# Fitting an antibody to ribosomal protein bS6

How do you cover a patch of oily side chains when charged residues sit right beside it? That is the problem at this site on small ribosomal subunit protein bS6 from the Patescibacteria group, where strands meet loops and a helix. Our binder is an antibody Fv. All structures and binding effects here are computed predictions, not measurements.

Target: MSIYEFALVLREEAGKSEAELKKIAAEIVSKVKGKITSINSLGLKQLSYPVKKALKGWVLFMEIEAEGSEMKSLDRNLKINDQVLRNLIIKKE

Starting design: VH: QVQLVQSGAEVKKPGASVKVSCKASGYIFIFEVNHWVRQAPGQGLEYMGWIIYDIGRTNYAQKFQGRVTMTRDTSISTVYMEVRRLRSDDTAVYYCATEGQGLNVWGQGTLVTVSS VL: DIVMTQSPSSLSASVGDRVTITCRASQNIDDDLHWYQHEPGKAPKLLIYAADNLHGGVTSRFSGSGSGTDFTLTISTLQPEDFATYYCLQDLGLRITFGGGTKVDIK

The predicted pose of the binder on its target:
């Protein structure tokens, strides 16, 4: 098990509240048997340019525990999820 | 489209500090990662660390822990990289770059010369 | 840290030759491997990203292959402008390391 920082930008229409977006993030992390150890919402942000034609996005930043072998699965799952505008996965140690 | 413009060349004495700026012109991508890389004369590319522009989070390569500080000023779209307690072997061209699929946008480089 | 072992450290070749440069990672990095061209006095230039994807605007003479631990950059027909030093870079988990570089000298 290693600690990762995980940034996630979701489409505006992915949810209607920060609580709902946090629940979506938890579902995403649970699919790779990860555990969220902290989660911060930066709210719905105006993007400085369109990302997949979206002008706004819900911005979440998390710390997660997961097996390193699962991180490629997480990255792949996010890339094919049409609600995900951007993800960033950082190994913390 | 983002372009990165770095501050000009600097000459410093051993023991001093240098702070190189990297200004983005154009739009900055959400969670843009700004990377710093250097090349000393006759040497290969050496990775220094990164800063996430939006949140200011940093990570430094082990060699530079304790001597390097990266900061940003979001009001002027600028990232700074500072090296303290300079030595002659810190003489190098310093590059900033953005993260994407690989490091695909680079600043023009900043020559820092450390001489007594 | 993931150590990237790049070989050869230098080579000489003629215009028109096929050139092959390799990188080996100390652990599995999947396809998180990128190739750069660097000329003194200029910023590094991305050639190949994610092991085998040609970056936009880069000549198709360049190609990349590999996954896991072993990666290859190929220049199919060496041109005079390909005189440079080439680097691999891995960015798994945003824990970046460079290979040692390969200097390509034109005979």
């Amino acid at each position: 098990m290693s600690i990762y920082e995980f940034a996630l930008v979701l489409r505006e229409e992915a949810g209607k509240s920060e609580a709902e977006l946090k629940k979506i993030a938890a579902e995403i992390v649970s699919k790779v048997k990860g555990k969220i150890t902290s989660i911060n919402s930066l709210g719905l942000k105006q993007l400085s340019y369109p990302v997949k034609k979206a002008l706004k996005g819900w911005v979440l930043f998390m710390e997660i525990e997961a097996e390193g072998s699962e991180m490629k699965s997480l990255d792949r799952n996010l890339k094919i999820n049409d609600q995900v505008l951007r993800n960033l996965i950082i190994k913390k140690e | 489209q983002v372009q990165l413009v770095q501050s000009g060349a600097e000459v410093k004495k051993p023991g001093a500090s240098v702070k190189v700026s990297c200004k983005a012109s154009g739009y900055i991508f959400i969670f843009e990662v700004n990377h710093w890389v250097r090349q000393a004369p006759g040497q290969g590319l050496e990775y220094m660390g990164w800063i996430i522009y939006d949140i200011g989070r940093t990570n430094y390569a082990q060699k530079f822990q304790g001597r390097v500080t990266m900061t940003r000023d979001t009001s002027i779209s600028t990232v700074y990289m500072e090296v303290r307690r300079l030595r002659s072997d810190d003489t190098a061209v310093y590059y900033c770059a953005t993260e994407g699929q690989g490091l695909n946008v680079w600043g023009q480089g900043t020559l820092v010369t450390v001489s007594s | 840290d993931i150590v990237m072992t790049q070989s050869p450290s230098s080579l000489s070749a003629s215009v028109g030759d096929r050139v092959t440069i390799t990188c080996r990672a100390s652990q599995n990095i999947d396809d998180d491997l990128h190739w750069y061209q660097h000329e003194p006095g200029k910023a590094p230039k991305l050639l190949i990203y994610a092991a085998d994807n040609l970056h936009g605007g880069v000549t198709s003479r360049f190609s990349g292959s590999g996954s896991g631990t072993d990666f290859t950059l190929t220049i199919s027909t060496l041109q005079p402008e390909d005189f440079a030093t080439y680097y691999c870079l891995q960015d798994l988990g945003l824990r970046i390391t460079f290979g040692g570089g390969t200097k390509v000298d034109i005979k």

Numbering runs sequentially along each chain, without an antibody numbering scheme. Each variant is compared with the working design, the best so far.

## Heavy-chain F29E, light-chain D32S

Q: Heavy-chain Phe29 rests on target Tyr49 and Val51, and light-chain Asp32 pairs with target Lys72. What do F29E and D32S do to predicted affinity?

A: They reduce it, and no reliable pose emerges. Serine cannot keep the salt bridge, which may be the cost.

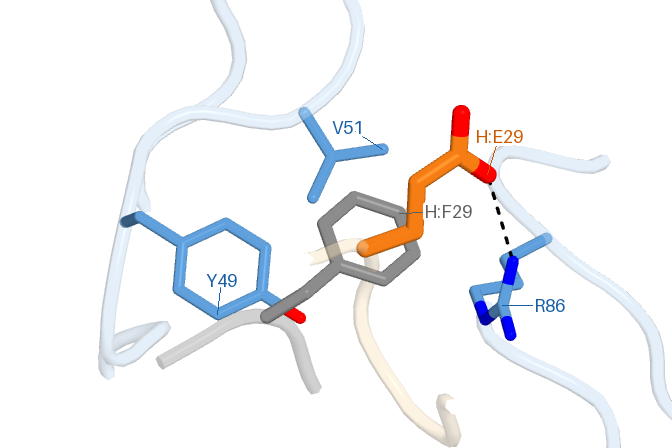
Heavy-chain F29E near Tyr49, Val51 and Arg86, with the old side chain gray, the new one orange and target residues blue. In every panel, a dashed line is a polar contact in that particular model; the text goes by what most predictions agree on, which may be fewer bonds.

## Heavy-chain F29Y, light-chain L94A

Q: We still have Phe29, while light-chain Leu94 touches target Leu88. What would you anticipate from F29Y with L94A?

A: A decline in predicted binding, with the placement uncertain. Alanine's shorter reach may leave Leu88 less covered, though the added hydroxyl could also matter.

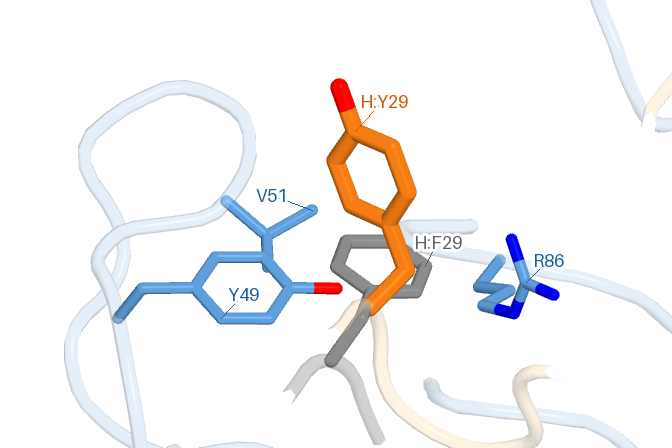
Heavy-chain F29Y near target Tyr49, Val51 and Arg86.

## Heavy-chain Y27L and W50V

Q: Tyr27 lies against target Ser48 and Tyr49, and Trp50 against target Ile90. Do Y27L and W50V help, hurt or do neither?

A: They hurt predicted binding, leaving no dependable pose. Losing broad aromatic rings probably sacrifices packing.

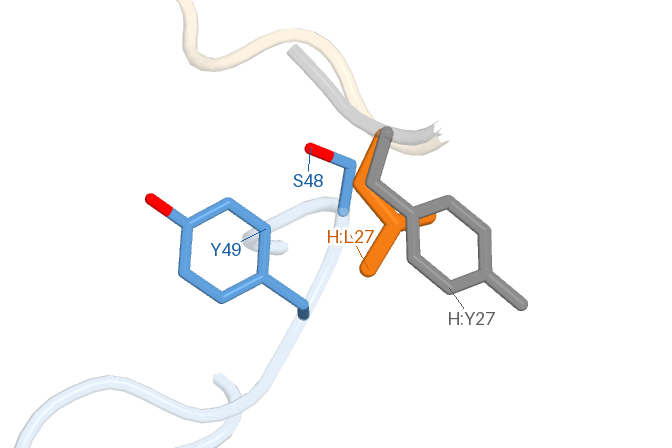
Heavy-chain Y27L, laid onto the earlier pose, near target Ser48 and Tyr49.

## Heavy-chain Y27H and I30D

Q: Tyr27 borders that same loop. Ile30 touches target Val9, Leu47 and Val59, and its backbone hydrogen-bonds to target Arg86. What is the net effect of Y27H with I30D?

A: A predicted loss, without a settled pose. Stripping water from a carboxylate among hydrocarbons is expensive, so aspartate is a plausible culprit.

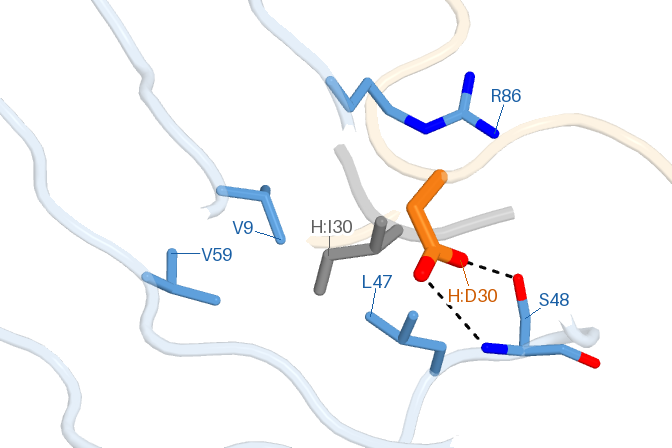
Heavy-chain I30D near target Val9, Leu47, Val59 and Arg86.

## Heavy-chain F29N and F31L

Q: Phe29 covers target Tyr49 and Val51. Phe31 touches target Ala7, Val9 and Val59, with a backbone hydrogen bond to Arg86. Do F29N and F31L leave affinity intact?

A: Predicted affinity actually increases, and this becomes the working design. Asn29 touches and hydrogen-bonds to Tyr49. Leu31 meets Val9 and target Leu88, keeping the backbone bond. A polar group may suit the loop and a flexible hydrocarbon the strands, but we cannot divide the credit.

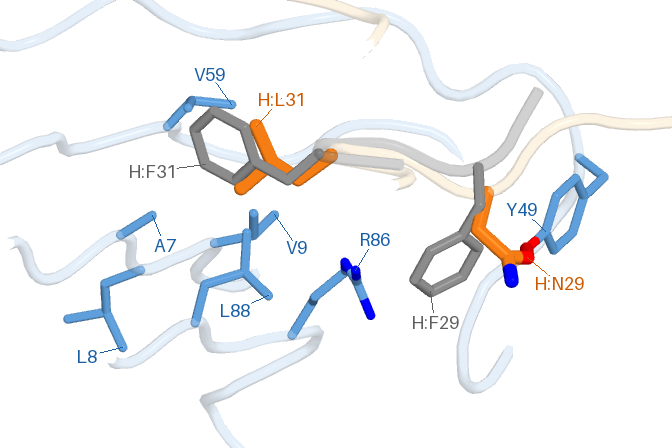
Heavy-chain F31L and F29N near target Val9, Tyr49, Arg86 and Leu88.

## Heavy-chain N29E, light-chain I96V

Q: Heavy-chain Asn29 bonds to target Tyr49, while light-chain Ile96 has no steady contact. What do N29E and I96V do to predicted affinity?

A: They leave it about the same, so we keep neither. Glu29 touches Tyr49, shares a backbone hydrogen bond with it and forms a salt bridge with target Arg86, while Val96 stays clear. Glutamate seems tolerable here, which casts suspicion on D32S in our first variant, although the background differed.

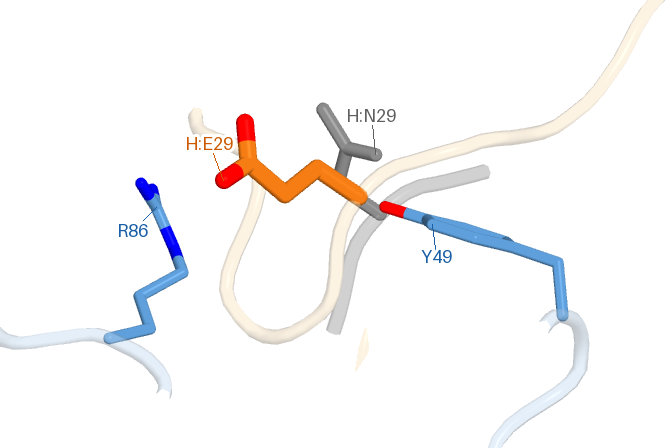
Heavy-chain N29E near target Tyr49 and Arg86.

## Heavy-chain L31R, light-chain D31E

Q: Heavy-chain Leu31 sits on target Val9 and Leu88, and light-chain Asp31 pairs with target Lys72. What would you expect from L31R with D31E?

A: A steep predicted decline, with no trustworthy pose. D31E preserves charge, whereas arginine brings a positive charge to an oily patch beside target Arg86, making it the likelier problem.

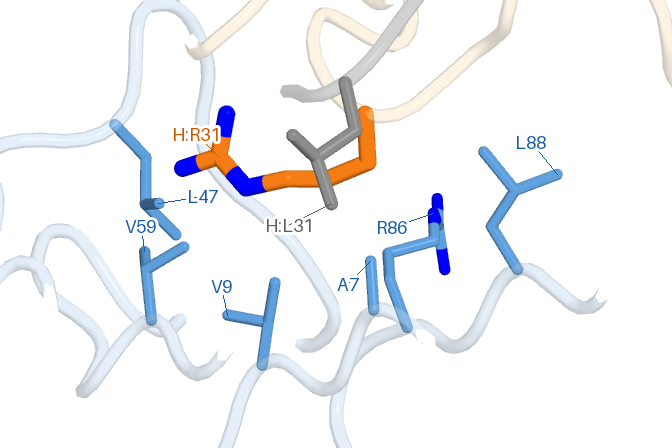
Heavy-chain L31R near target Val9, Arg86 and Leu88.

## Heavy-chain L31D and I52L

Q: Leu31 occupies that patch, and Ile52 just grazes target Leu88 and Ile90. How would you rate L31D with I52L?

A: They hurt predicted binding badly, and the pose is unresolved. Aspartate might seem a partner for target Arg86, but the nonpolar surroundings probably disfavor either charge.

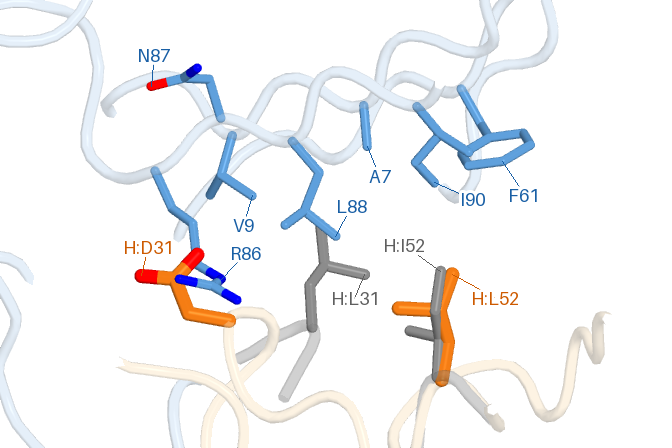
Heavy-chain L31D and I52L, laid onto the earlier pose, near target Val9, Arg86, Leu88 and Ile90.

## Heavy-chain L31Q and V33L

Q: Leu31 and Val33 both touch target Leu88. What is the net effect of L31Q with V33L?

A: A large predicted loss, with no convincing placement. Even a neutral amide may be too polar here, or the larger Leu33 may crowd the interface.

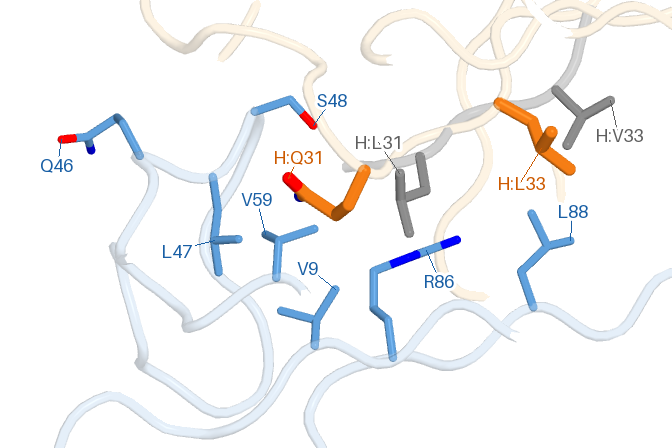
Heavy-chain L31Q and V33L near target Val9, Arg86 and Leu88.

## Heavy-chain I28S and L31S

Q: Ile28 brushes target Ser48 and Tyr49, while Leu31 covers target Val9 and Leu88. Does affinity survive I28S with L31S?

A: No, predicted affinity drops sharply and the pose is doubtful. Each polar replacement of Leu31 had a companion mutation, but together they suggest that this position needs a hydrophobic side chain.

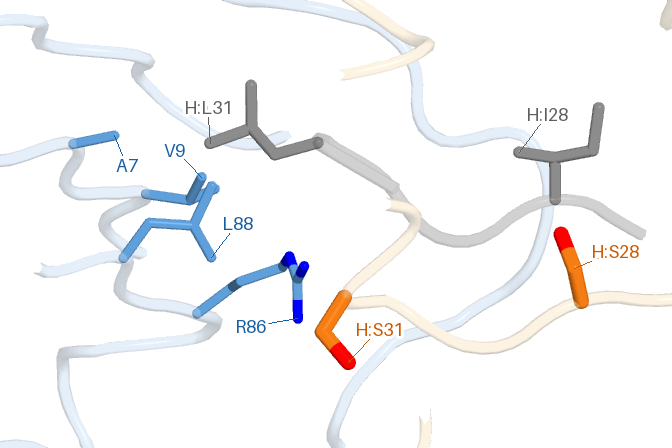
Heavy-chain L31S and I28S, laid onto the earlier pose, near target Ala7, Val9, Arg86 and Leu88.

## Heavy-chain I30L and R57K

Q: Ile30 touches target Val9, Leu47 and Arg86, and Arg57 pairs with target Glu5. What do I30L and R57K do to predicted affinity?

A: Very little, and the working design stands. Leu30 touches target Val9, Lys45 and Leu47 and retains the backbone bond to Arg86. Lys57 keeps the salt bridge and reaches target Phe61. Heavy-chain Asn29 shifts its bonding to the backbone of target Ser48 and Tyr49. Preserving each residue's chemical character apparently suffices.

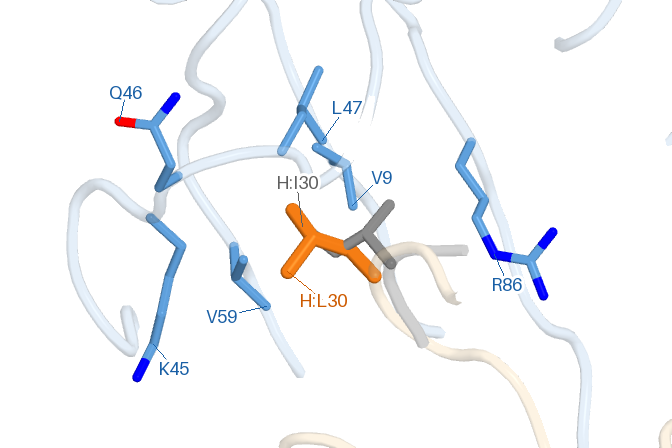
Heavy-chain I30L near target Val9, Lys45, Leu47 and Arg86.

## Heavy-chain N29V, light-chain R95W

Q: Heavy-chain Asn29 bonds to target Tyr49. Light-chain Arg95 leans on target Lys91 and bonds to its backbone. What would you anticipate from N29V with R95W?

A: A severe decline in predicted binding, with no clear pose. Valine has no side-chain hydrogen bonding and tryptophan replaces a flexible charge with a rigid ring, so either could be responsible.

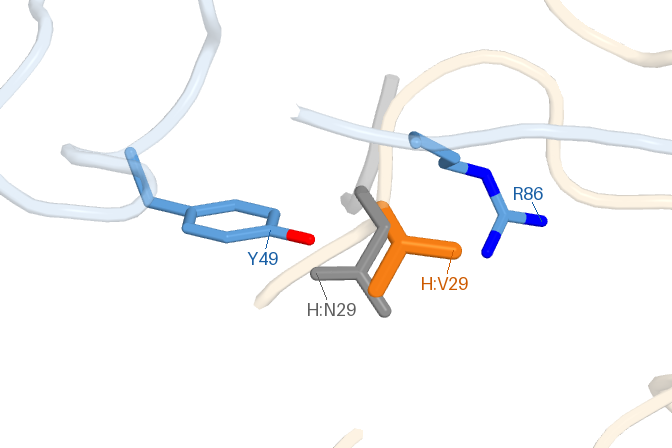
Heavy-chain N29V near target Tyr49 and Arg86.

## Light-chain D30N and R95S

Q: Asp30 touches target Lys72, and Arg95 holds target Lys91. Are D30N and R95S helpful, harmful or neutral?

A: Harmful in the prediction, with the pose in doubt. Asparagine gives up attraction to Lys72, and serine may be too short to reach Lys91.

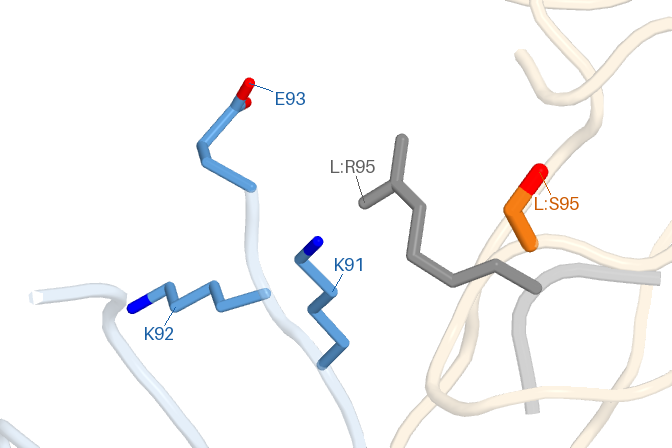
Light-chain R95S, laid onto the earlier pose, near target Lys91, Lys92 and Glu93.

## Heavy-chain D54F, light-chain G93F

Q: Heavy-chain Asp54 has no steady contact, and light-chain Gly93 shares a backbone-to-backbone hydrogen bond with target Lys91. What is the net effect of D54F with G93F?

A: A large predicted gain, and both enter the working design. Phe93 keeps that bond and nestles among target Tyr4, Met71, Lys72, Ile89, Ile90 and Lys91. Phe54 only skims target Ser48. Elsewhere, heavy-chain Asn29 shifts to the backbone of Ser48 and Tyr49, and heavy-chain Ile30 leaves target Leu47. Filling the space between helix and strand probably explains most of the gain, though neither mutation is tested alone.

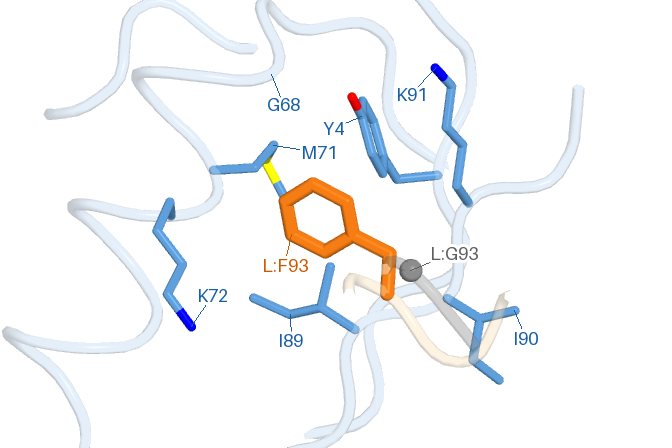
Light-chain G93F near target Tyr4, Met71, Lys72, Ile89, Ile90 and Lys91.

## Heavy-chain N29V, light-chain F93Q

Q: Heavy-chain Asn29 holds the backbone of target Ser48 and Tyr49, and light-chain Phe93 fills the space beside target Met71. Do N29V and F93Q leave affinity intact?

A: No, predicted affinity falls steeply, and no credible pose remains. Glutamine likely replaces the ring's packing poorly, but Val29 also featured in an earlier large loss, so both are suspects.

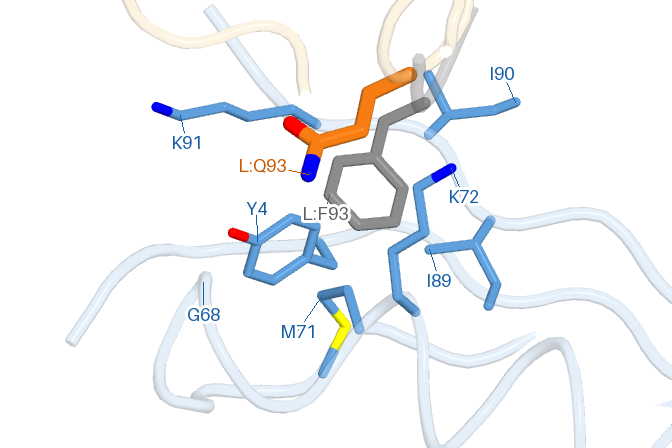
Light-chain F93Q near target Tyr4, Met71, Lys72 and Ile89.

## Heavy-chain I28L and Q101K

Q: Ile28 bonds through its backbone to target Ser48, while Gln101 has no steady contact. What do I28L and Q101K do to predicted affinity?

A: They leave it essentially unchanged, and neither is kept. Leu28 retains the bond and Lys101 finds no lasting partner, although heavy-chain Glu32 stops packing on target Tyr49. Presumably neither mutated side chain contributes much.

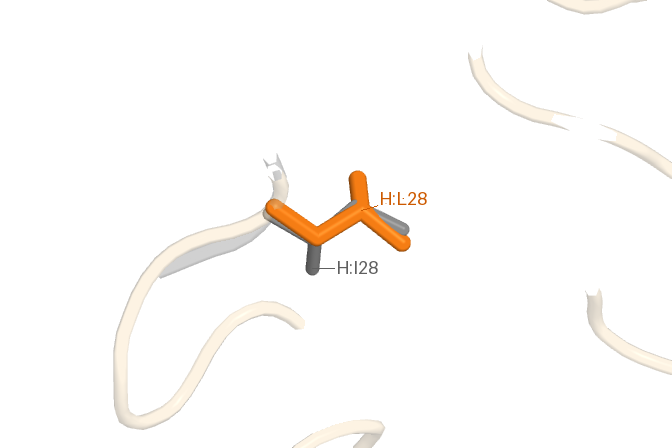
Close-up of heavy-chain I28L, with no target residue near enough to draw.

## What this target wants

The best design carries heavy-chain F29N, F31L and D54F with light-chain G93F. It is predicted to bind far better than the start, with moderate confidence in the modelled interface.

Final design: VH: QVQLVQSGAEVKKPGASVKVSCKASGYINILEVNHWVRQAPGQGLEYMGWIIYFIGRTNYAQKFQGRVTMTRDTSISTVYMEVRRLRSDDTAVYYCATEGQGLNVWGQGTLVTVSS VL: DIVMTQSPSSLSASVGDRVTITCRASQNIDDDLHWYQHEPGKAPKLLIYAADNLHGGVTSRFSGSGSGTDFTLTISTLQPEDFATYYCLQDLFLRITFGGGTKVDIK

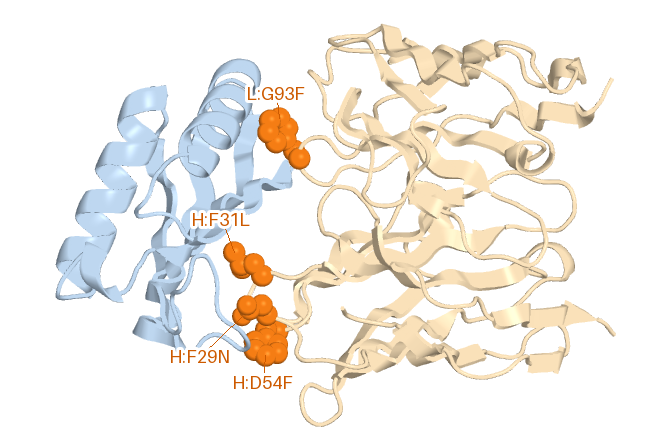
The final complex, with the target pale blue, the binder pale orange and side chains that differ from the start as orange spheres.

The predictions favor hydrophobic cover on the target's strands: leucine at heavy-chain 31 over Ala7, Val9, Phe61 and Leu88, with isoleucine or leucine at heavy-chain 30. Heavy-chain Val33, Trp50, Ile52 and Ile55 and light-chain Leu94 extend that cover. They also favor phenylalanine at light-chain 93, between target Met71 and Ile89.

Around the rim, they favor asparagine or glutamate at heavy-chain 29 beside target Tyr49, and arginine or lysine at heavy-chain 57 for target Glu5. Light-chain Asp30 and Asp32 complement target Arg76 and Lys72, while light-chain Arg95 holds the backbone of target Lys91 and Lys92.

They disfavor polar or charged side chains at heavy-chain 31, aspartate at heavy-chain 30, valine at heavy-chain 29, glutamine at light-chain 93, smaller replacements for the contacting heavy-chain Tyr27 and Trp50, and removal of the light chain's rim charges. Because every mutation came in a pair, each single-position preference remains an inference.